Reshaping a nanobody against a DUF1934 domain-containing protein

The target, a DUF1934 domain-containing protein: MENKRLISVKTKQLIDGQEETIELISEGIYYKDNDVYIAEYDESEISGMEGTRTTLVIGRDSLNIIRRGTTTSDLRFKKGESHTAFYTTPYGALEITISTNQVNIEADEKGAKVYLEYKMHATGLDPIINKLELNIK

The starting nanobody: EVQLVESGGGLVQPGRSLTLSCAASGFTVSSYLMGWYRQAPGKQRELVAAIFGGSTTYADSVKGRFTISRDNAKNSIYLQMNSLRPEDTALYYCARVRLSVSAPKPSVWGQGTQVTVSS

A model of the two together, with the target as the first chain:
């Protein structure tokens, strides 16, 4: 298929004074829909979300991550926005607040690069700082 | 360096109670999603209860009978199991679950503690 792509998600977290890096690579499809680019792929057991279909909606200045299946969530990343996200996963249900500090997007019909910097937190916890790099090619 | 050690399992009669403990070292339990999981003979490992911040989640089969809790000073989580039944017989594991939008998956497991409910 001409719209098949490799979708790389690399996340660097600072939590409890330690830095962790996780990189996941999936095969999926990538296409333009009106003013946004869409990527879709199936999650695997490596991500802990086997049985989930992930849809990435890549706008000019925002990224939405939509999950349906064994993990259910709707996440929005746009500079200066905060929202409460609900996760239902096989490993537990989460209510977290996401605050987006930075979004950089380069996308065309051939692929995309997205950089996110954001904080995650729940009541009673210190924020967890995340840097996420999405690369579709 | 990062470790989870379960204790408190044993053989008990139906209708009785047990408290499981999980002591963590090398990290702070309150910074993570922590959970109790169990694996009965011939079955897949399943979530029993989880705790994150001020929120808790329970499997339907244990709701109202089991309570998860956290003691930040002792860097530990607990599972209070009341009204135990034979179907609760399993190897119980403590786990740390990664807080990630891309890979929300258990990252550390304990060795497990056996709970056997039998007359």
């Amino acid at each position: 298929m001409e719209n098949k792509r490799l979708i790389s998600v690399k996340t660097k977290q600072l939590i409890d004074g330690q830095e962790e890096t996780i990189e996941l690579i999936s095969e999926g499809i990538y296409y333009k829909d009106n003013d946004v680019y869409i990527a879709e792929y199936d999650e695997s057991e490596i991500s802990g979300m086997e049985g989930t279909r992930t849809t990435l909606v890549i706008g000019r200045d925002s990224l939405n991550i939509i999950r349906r299946g064994t993990t259910t969530s709707d996440l929005r990343f746009k500079k200066g926005e905060s929202h409460t996200a609900f996760y239902t996963t096989p490993y537990g249900a989460l209510e977290i607040t996401i605050s987006t500090n930075q979004v950089n997007i380069e996308a065309d019909e051939k692929g995309a690069k997205v950089y996110l910097e954001y904080k995650m937190h729940a009541t009673g916890l210190d924020p967890i700082i995340n840097k996420l790099e999405l690369n579709i090619k | 360096e990062v470790q989870l050690v379960e204790s408190g399992g044993g053989l008990v009669q139906p209708g009785r109670s047990l408290t499981l403990s999980c002591a963590a070292s090398g990290f702070t339990v309150s910074s993570y999603l922590m959970g109790w999981y169990r694996q009965a003979p011939g079955k897949q490992r399943e979530l029993v209860a989880a705790i994150f911040g001020g929120s808790t989640t329970y499997a339907d089969s244990v709701k109202g009978r089991f309570t998860i809790s956290r003691d930040n000073a002792k860097n530990s989580i607990y599972l209070q199991m009341n009204s135990l039944r034979p179907e609760d017989t399993a190897l119980y594991y403590c786990a740390r679950v990664r807080l990630s939008v891309s890979a929300p998956k258990p990252s550390v497991w304990g060795q497990g503690t056996q709970v056997t409910v039998s007359s």

The site lay mostly along the target's strands, where L75, L94 and Y118 offered a nonpolar surface, bordered by a helix carrying I46 and S47 and loops carrying Y91 and L125. The nanobody reached in with CDR3, while its CDR1 met target I15 and D16, its CDR2 met target L125, and its framework leaned on target Y91. Numbering is sequential along each chain.

Every structure here was predicted, and every effect on binding was a computed judgment of that predicted interface, with nothing measured. Each mutant was built on the best design so far, the baseline, and compared with it.

1. L33T + S100P was strongly disfavored by the calculation. Binder L33 had rested on target L94, and binder S100 had grazed target Q13, Y87 and M120. The mutant could not be placed reliably, so there were no new contacts to inspect. Proline restricts the backbone and may have distorted CDR3, though the polar threonine could also have contributed. The starting nanobody remained the baseline.

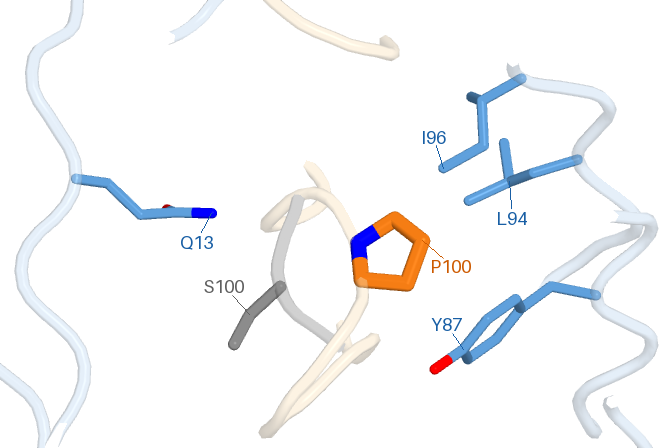
Binder substitution S100P, with the old side chain in gray, the new one in orange, and target Q13, Y87, L94 and I96 in blue. In every panel, a dashed line is a polar contact in that particular model; the text goes by what most predictions agree on, which may be fewer bonds.

2. Y32F + V101T left the calculation indifferent and was not kept. In CDR1, F32 stayed against target I15 and also touched D16. In CDR3, T101 preserved valine's backbone hydrogen bond to target R67 and its contacts with L75 and Y118, adding a hydrogen bond to Y118. Threonine is shaped much like valine, and its new bond may only have repaid the cost of taking a hydroxyl out of water.

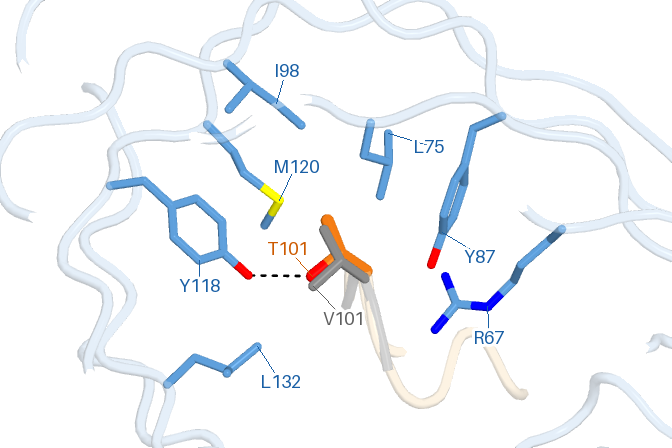
Binder V101T among target R67, L75, Y118 and their neighbors.

3. F52Q + P106L was neither favored nor disfavored, so the baseline stood. The CDR2 phenylalanine had touched target L94, I96, A122 and L125, whereas glutamine reached only L125. In CDR3, leucine lost proline's contact with target Y91. The pose shifted, bringing binder L33 and S55 against target L125 and giving S55 a hydrogen bond to target D126, which may have offset the losses.

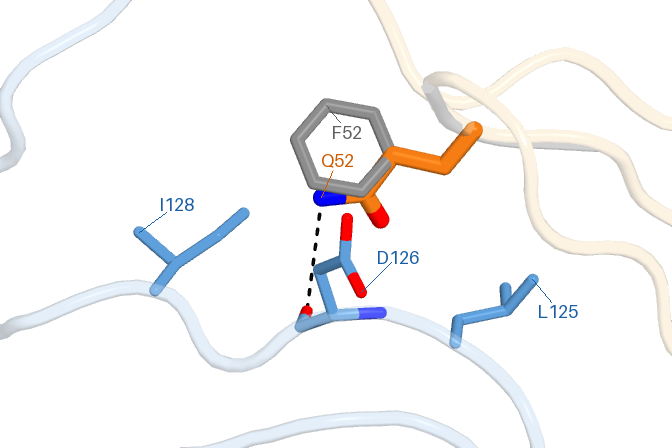
Binder F52Q near target L125, D126 and I128, with the old binder laid onto the new pose.

4. F27R + L33V came out level with the baseline and was set aside. In CDR1, position 27 only brushed target D16 with either side chain, while position 33 moved its contact from target L94 to Y91. Binder T57 also gained contact with that tyrosine as binder Y37 lost it, suggesting a roughly even trade.

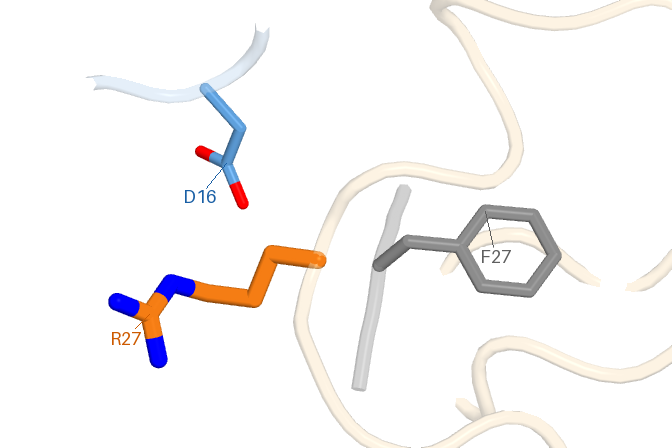
Binder F27R beside target D16.

5. S30M + P104I was favored by the calculation and became the baseline. In CDR3, P104 had lain against target M49, Y87 and T89. Isoleucine touched target Y87, T89 and Y91 and formed a backbone-to-backbone hydrogen bond with S47. Notice that proline has no backbone NH to donate, so replacing it changes what the main chain can do. Binder position 30, in CDR1, remained at the fringe near target L125. That made position 104 the likelier source of the gain, although it was not tested alone.

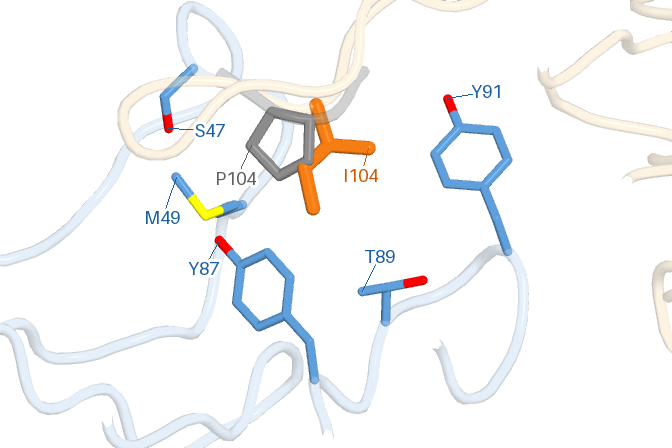
Binder P104I with target S47, M49, Y87, T89 and Y91.

6. A103Q + K105M made no real difference to the calculation and was dropped. In CDR3, Q103 kept alanine's contact with target S47, reached I22 and hydrogen-bonded to the backbone of I46. Binder M105 touched target G48 but gave up lysine's bonds to the backbone of E45 and I46. Gains and losses along this edge may have cancelled.

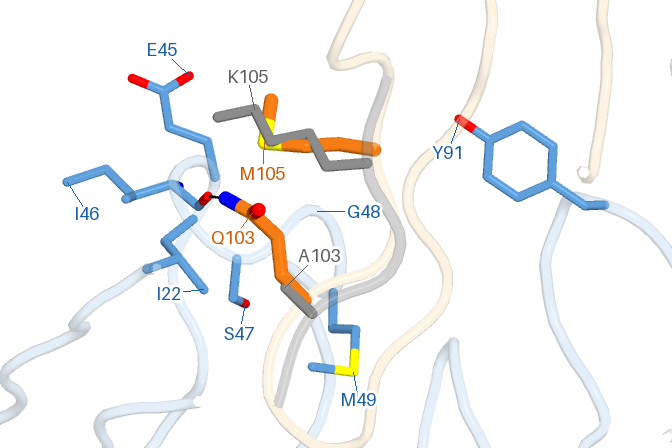
Binder A103Q and K105M near target I22, E45, I46, S47 and G48.

7. Y32F + S107M was judged about equal to the baseline, which stayed in place. Without its hydroxyl, binder residue 32 lost a hydrogen bond to target D16 but lay against both I15 and D16. In CDR3, S107 had skimmed target E20, and methionine reached I22 instead. Exchanging a polar bond for extra nonpolar contact brought no predicted benefit.

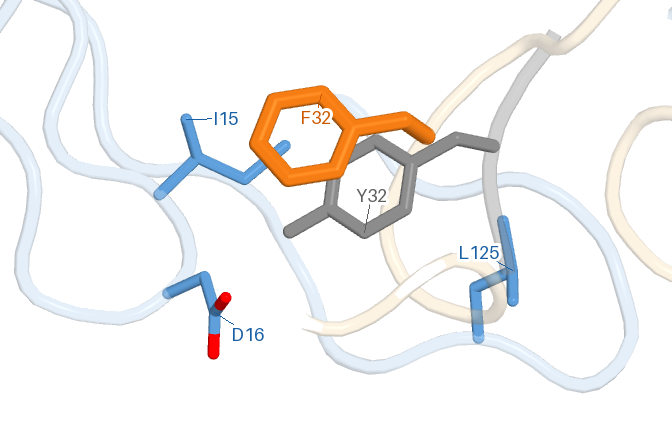
Binder Y32F alongside target I15, D16 and L125.

8. V101A + K105R + S107D drew no preference from the calculation and was not carried forward. All three lay in CDR3. The smaller A101 lost target L75 but kept F77, Y118 and the bond to R67, and its backbone gained a bond to Y118. Binder R105 kept the hydrogen bond to target I46, lost the one to E45, and touched I22 and S47. Binder D107 put a negative charge near target E20, a possible repulsion.

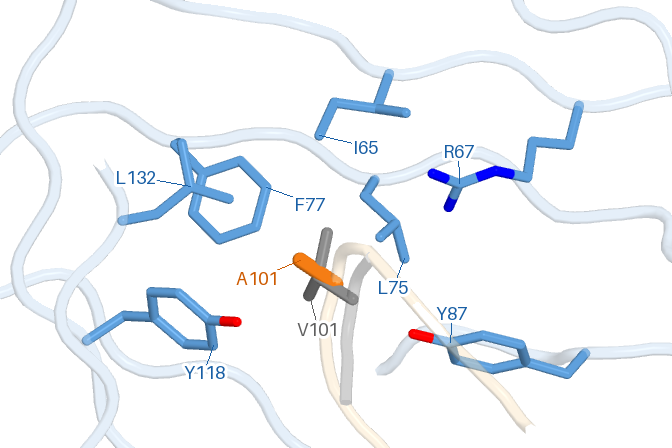
Binder V101A surrounded by target residues including R67, L75, F77 and Y118.

9. R98Y + K105R + S107D was favored, and all three substitutions entered the baseline. In CDR3, Y98 retained arginine's contacts with target Q13 and I22 while giving up a salt bridge to E20. Binder R105 leaned on target I46 and bonded to its backbone, and binder D107 again sat near the like charge of target E20. Compare the previous mutant, which shared those two substitutions: the difference lay in gaining Y98, keeping V101, or both. A flat aromatic ring may suit this strand surface better than a flexible, charged chain.

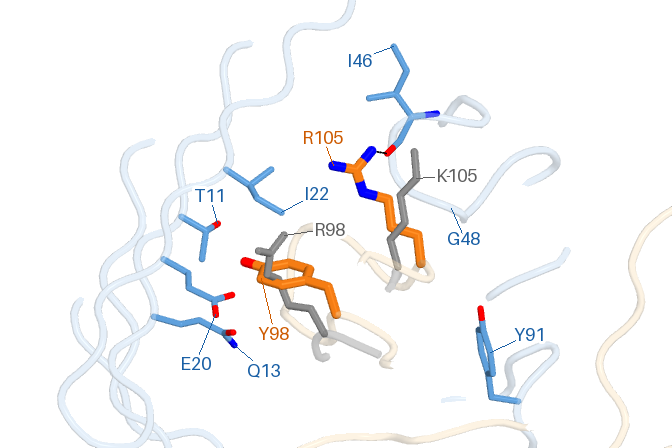
Binder R98Y and K105R with target residues including Q13, E20, I22 and I46.

10. V29F + M30S was a tie in the calculation, leaving the baseline unchanged. In CDR1, neither residue at position 29 held a lasting contact with the target. Binder S30 traded methionine's contact with target L125 for hydrogen bonds to D126, one of them between backbones. This edge of the site seemed able to accept either kind of interaction.

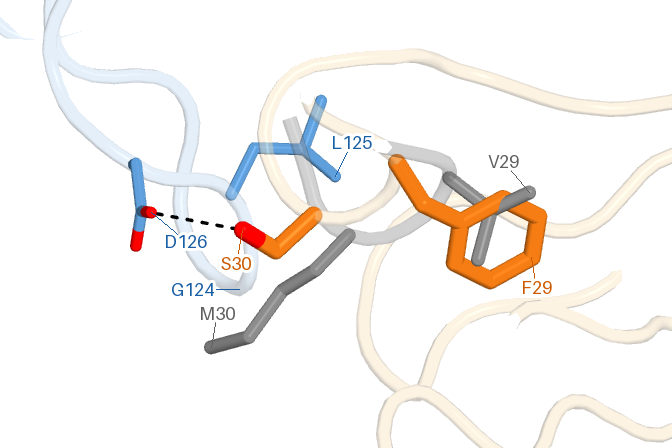
Binder V29F and M30S shown with target G124, L125 and D126.

11. Y32F + L33I + A103W was disfavored by the calculation and discarded. Binder F32 lost tyrosine's hydrogen bond to target E20, while binder I33 kept leucine's contact with target Y91. Where binder A103 had touched target S47, tryptophan spread over I22, L24 and I46. Meanwhile, binder T28 and S31 lost their hydrogen bonds to target D16. The bulky ring may have unsettled the fit, or the lost CDR1 bonds may have mattered more.

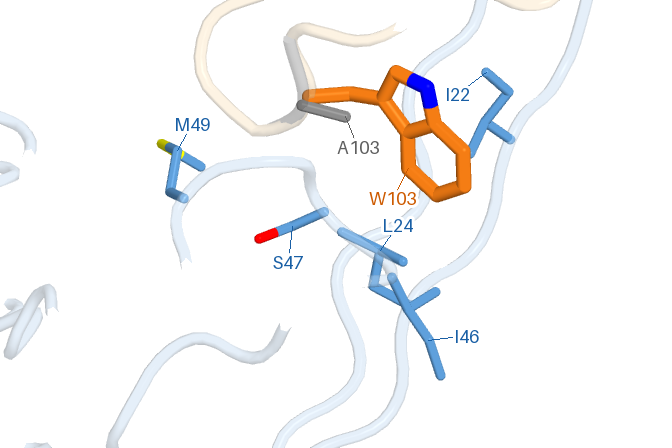
Binder A103W near target I22, L24, I46, S47 and M49.

12. T57N + D107T was neither favored nor disfavored and was not adopted. In CDR2, residue 57 stayed against target Y91 and G92, but its hydrogen bond moved from the backbone of Y91 to that of P90. Binder T107 replaced the like-charge pairing with a hydrogen bond to target E20. That looked helpful chemically, and the contacts did not explain why no gain followed.

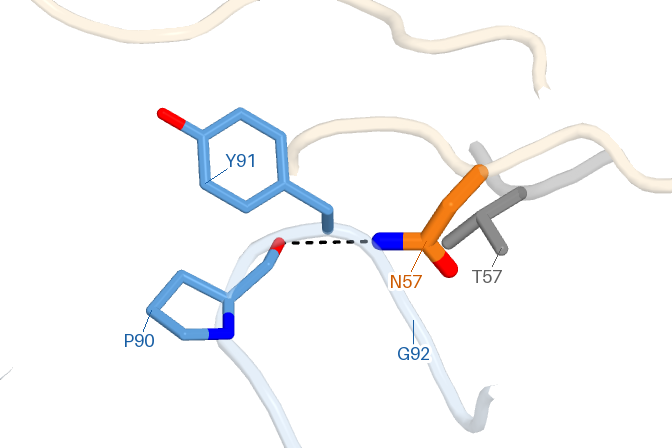
Binder T57N beside target P90, Y91 and G92.

13. V29F + F52V was favored by the calculation, giving a new baseline. In CDR2, F52 had touched target A122 and L125, and the smaller valine settled against L94 and L125. Binder F29 still made no lasting target contact, but its neighbor M30 gained a backbone-to-backbone hydrogen bond with target D126. The gain came despite the loss of binder R96's salt bridge to target E20. Perhaps a compact nonpolar residue at 52 let CDR1 seat better, though F29 may have helped too.

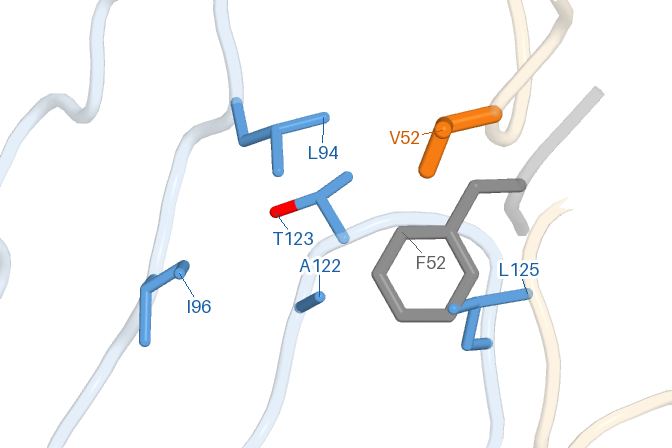
Binder F52V with target L94, I96, A122, T123 and L125.

14. M30K + I104P was heavily disfavored, and the baseline held. Binder K30 only grazed target G124, L125 and D126, losing methionine's close contact and its backbone bond to D126. Binder P104 returned to target M49, Y87 and T89, giving up Y91 and the backbone bond to S47. Losing main-chain anchors in both CDR1 and CDR3 plausibly accounted for the size of the drop.

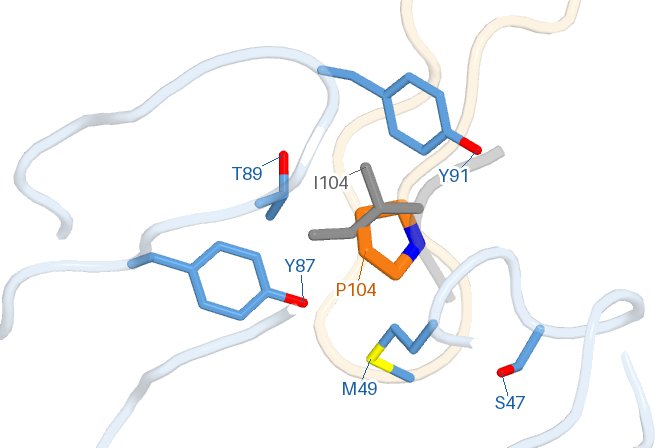
Binder I104P against target S47, M49, Y87, T89 and Y91.

15. A103T + I104S was disfavored by the calculation and was not kept. Binder T103 retained contact with target S47 and added I22. Binder S104 preserved the backbone bond to target S47 but lost isoleucine's contacts with T89 and Y91, and binder R105 no longer leaned on target I46. This suggested that position 104 needed nonpolar bulk as well as its backbone bond, although threonine may have shared the blame.

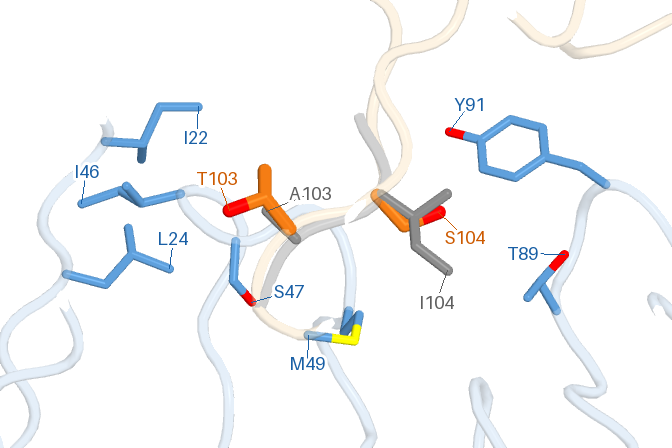
Binder A103T and I104S with target residues including I22, S47, T89 and Y91.

The best design overall was mutant 13, which carried V29F + S30M + F52V + R98Y + P104I + K105R + S107D. The calculation strongly favored it over the starting nanobody, and its interface was predicted with confidence.

Its sequence: EVQLVESGGGLVQPGRSLTLSCAASGFTFMSYLMGWYRQAPGKQRELVAAIVGGSTTYADSVKGRFTISRDNAKNSIYLQMNSLRPEDTALYYCARVYLSVSAIRPDVWGQGTQVTVSS

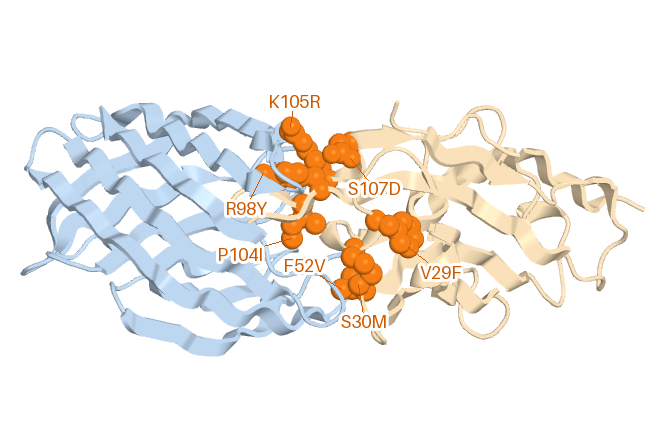
The whole final complex, with the target in pale blue, the binder in pale orange, and side chains that differ from the start as orange spheres.

So what did this target want from a binder? The predictions favored a CDR3 that combined nonpolar contact with backbone hydrogen bonds: binder L99 to target Q13, V101 to target R67, and I104 to target S47. At binder position 104, they favored a branched nonpolar residue that could also cover target T89 and Y91. That tyrosine was a hub, met as well by binder Y37, L47, A50, T57 and V97.

Around this core, the best-predicted binder had an aromatic residue at 98 against target Q13 and I22, a compact nonpolar one at 52 against target L94 and L125, methionine at 30 along target L125 and D126, and tyrosine at 32 reaching target I15 and E20. Because substitutions came in groups, these preferences were inferences, and binder F29, R105 and D107 may simply have been passengers.

The predictions argued against combinations that put proline at binder position 100 or 104, serine at 104, lysine at 30, or tryptophan at 103. They tolerated the loss of salt bridges to target E20, and they often gave no reward for an added hydrogen bond when other contacts were surrendered alongside it.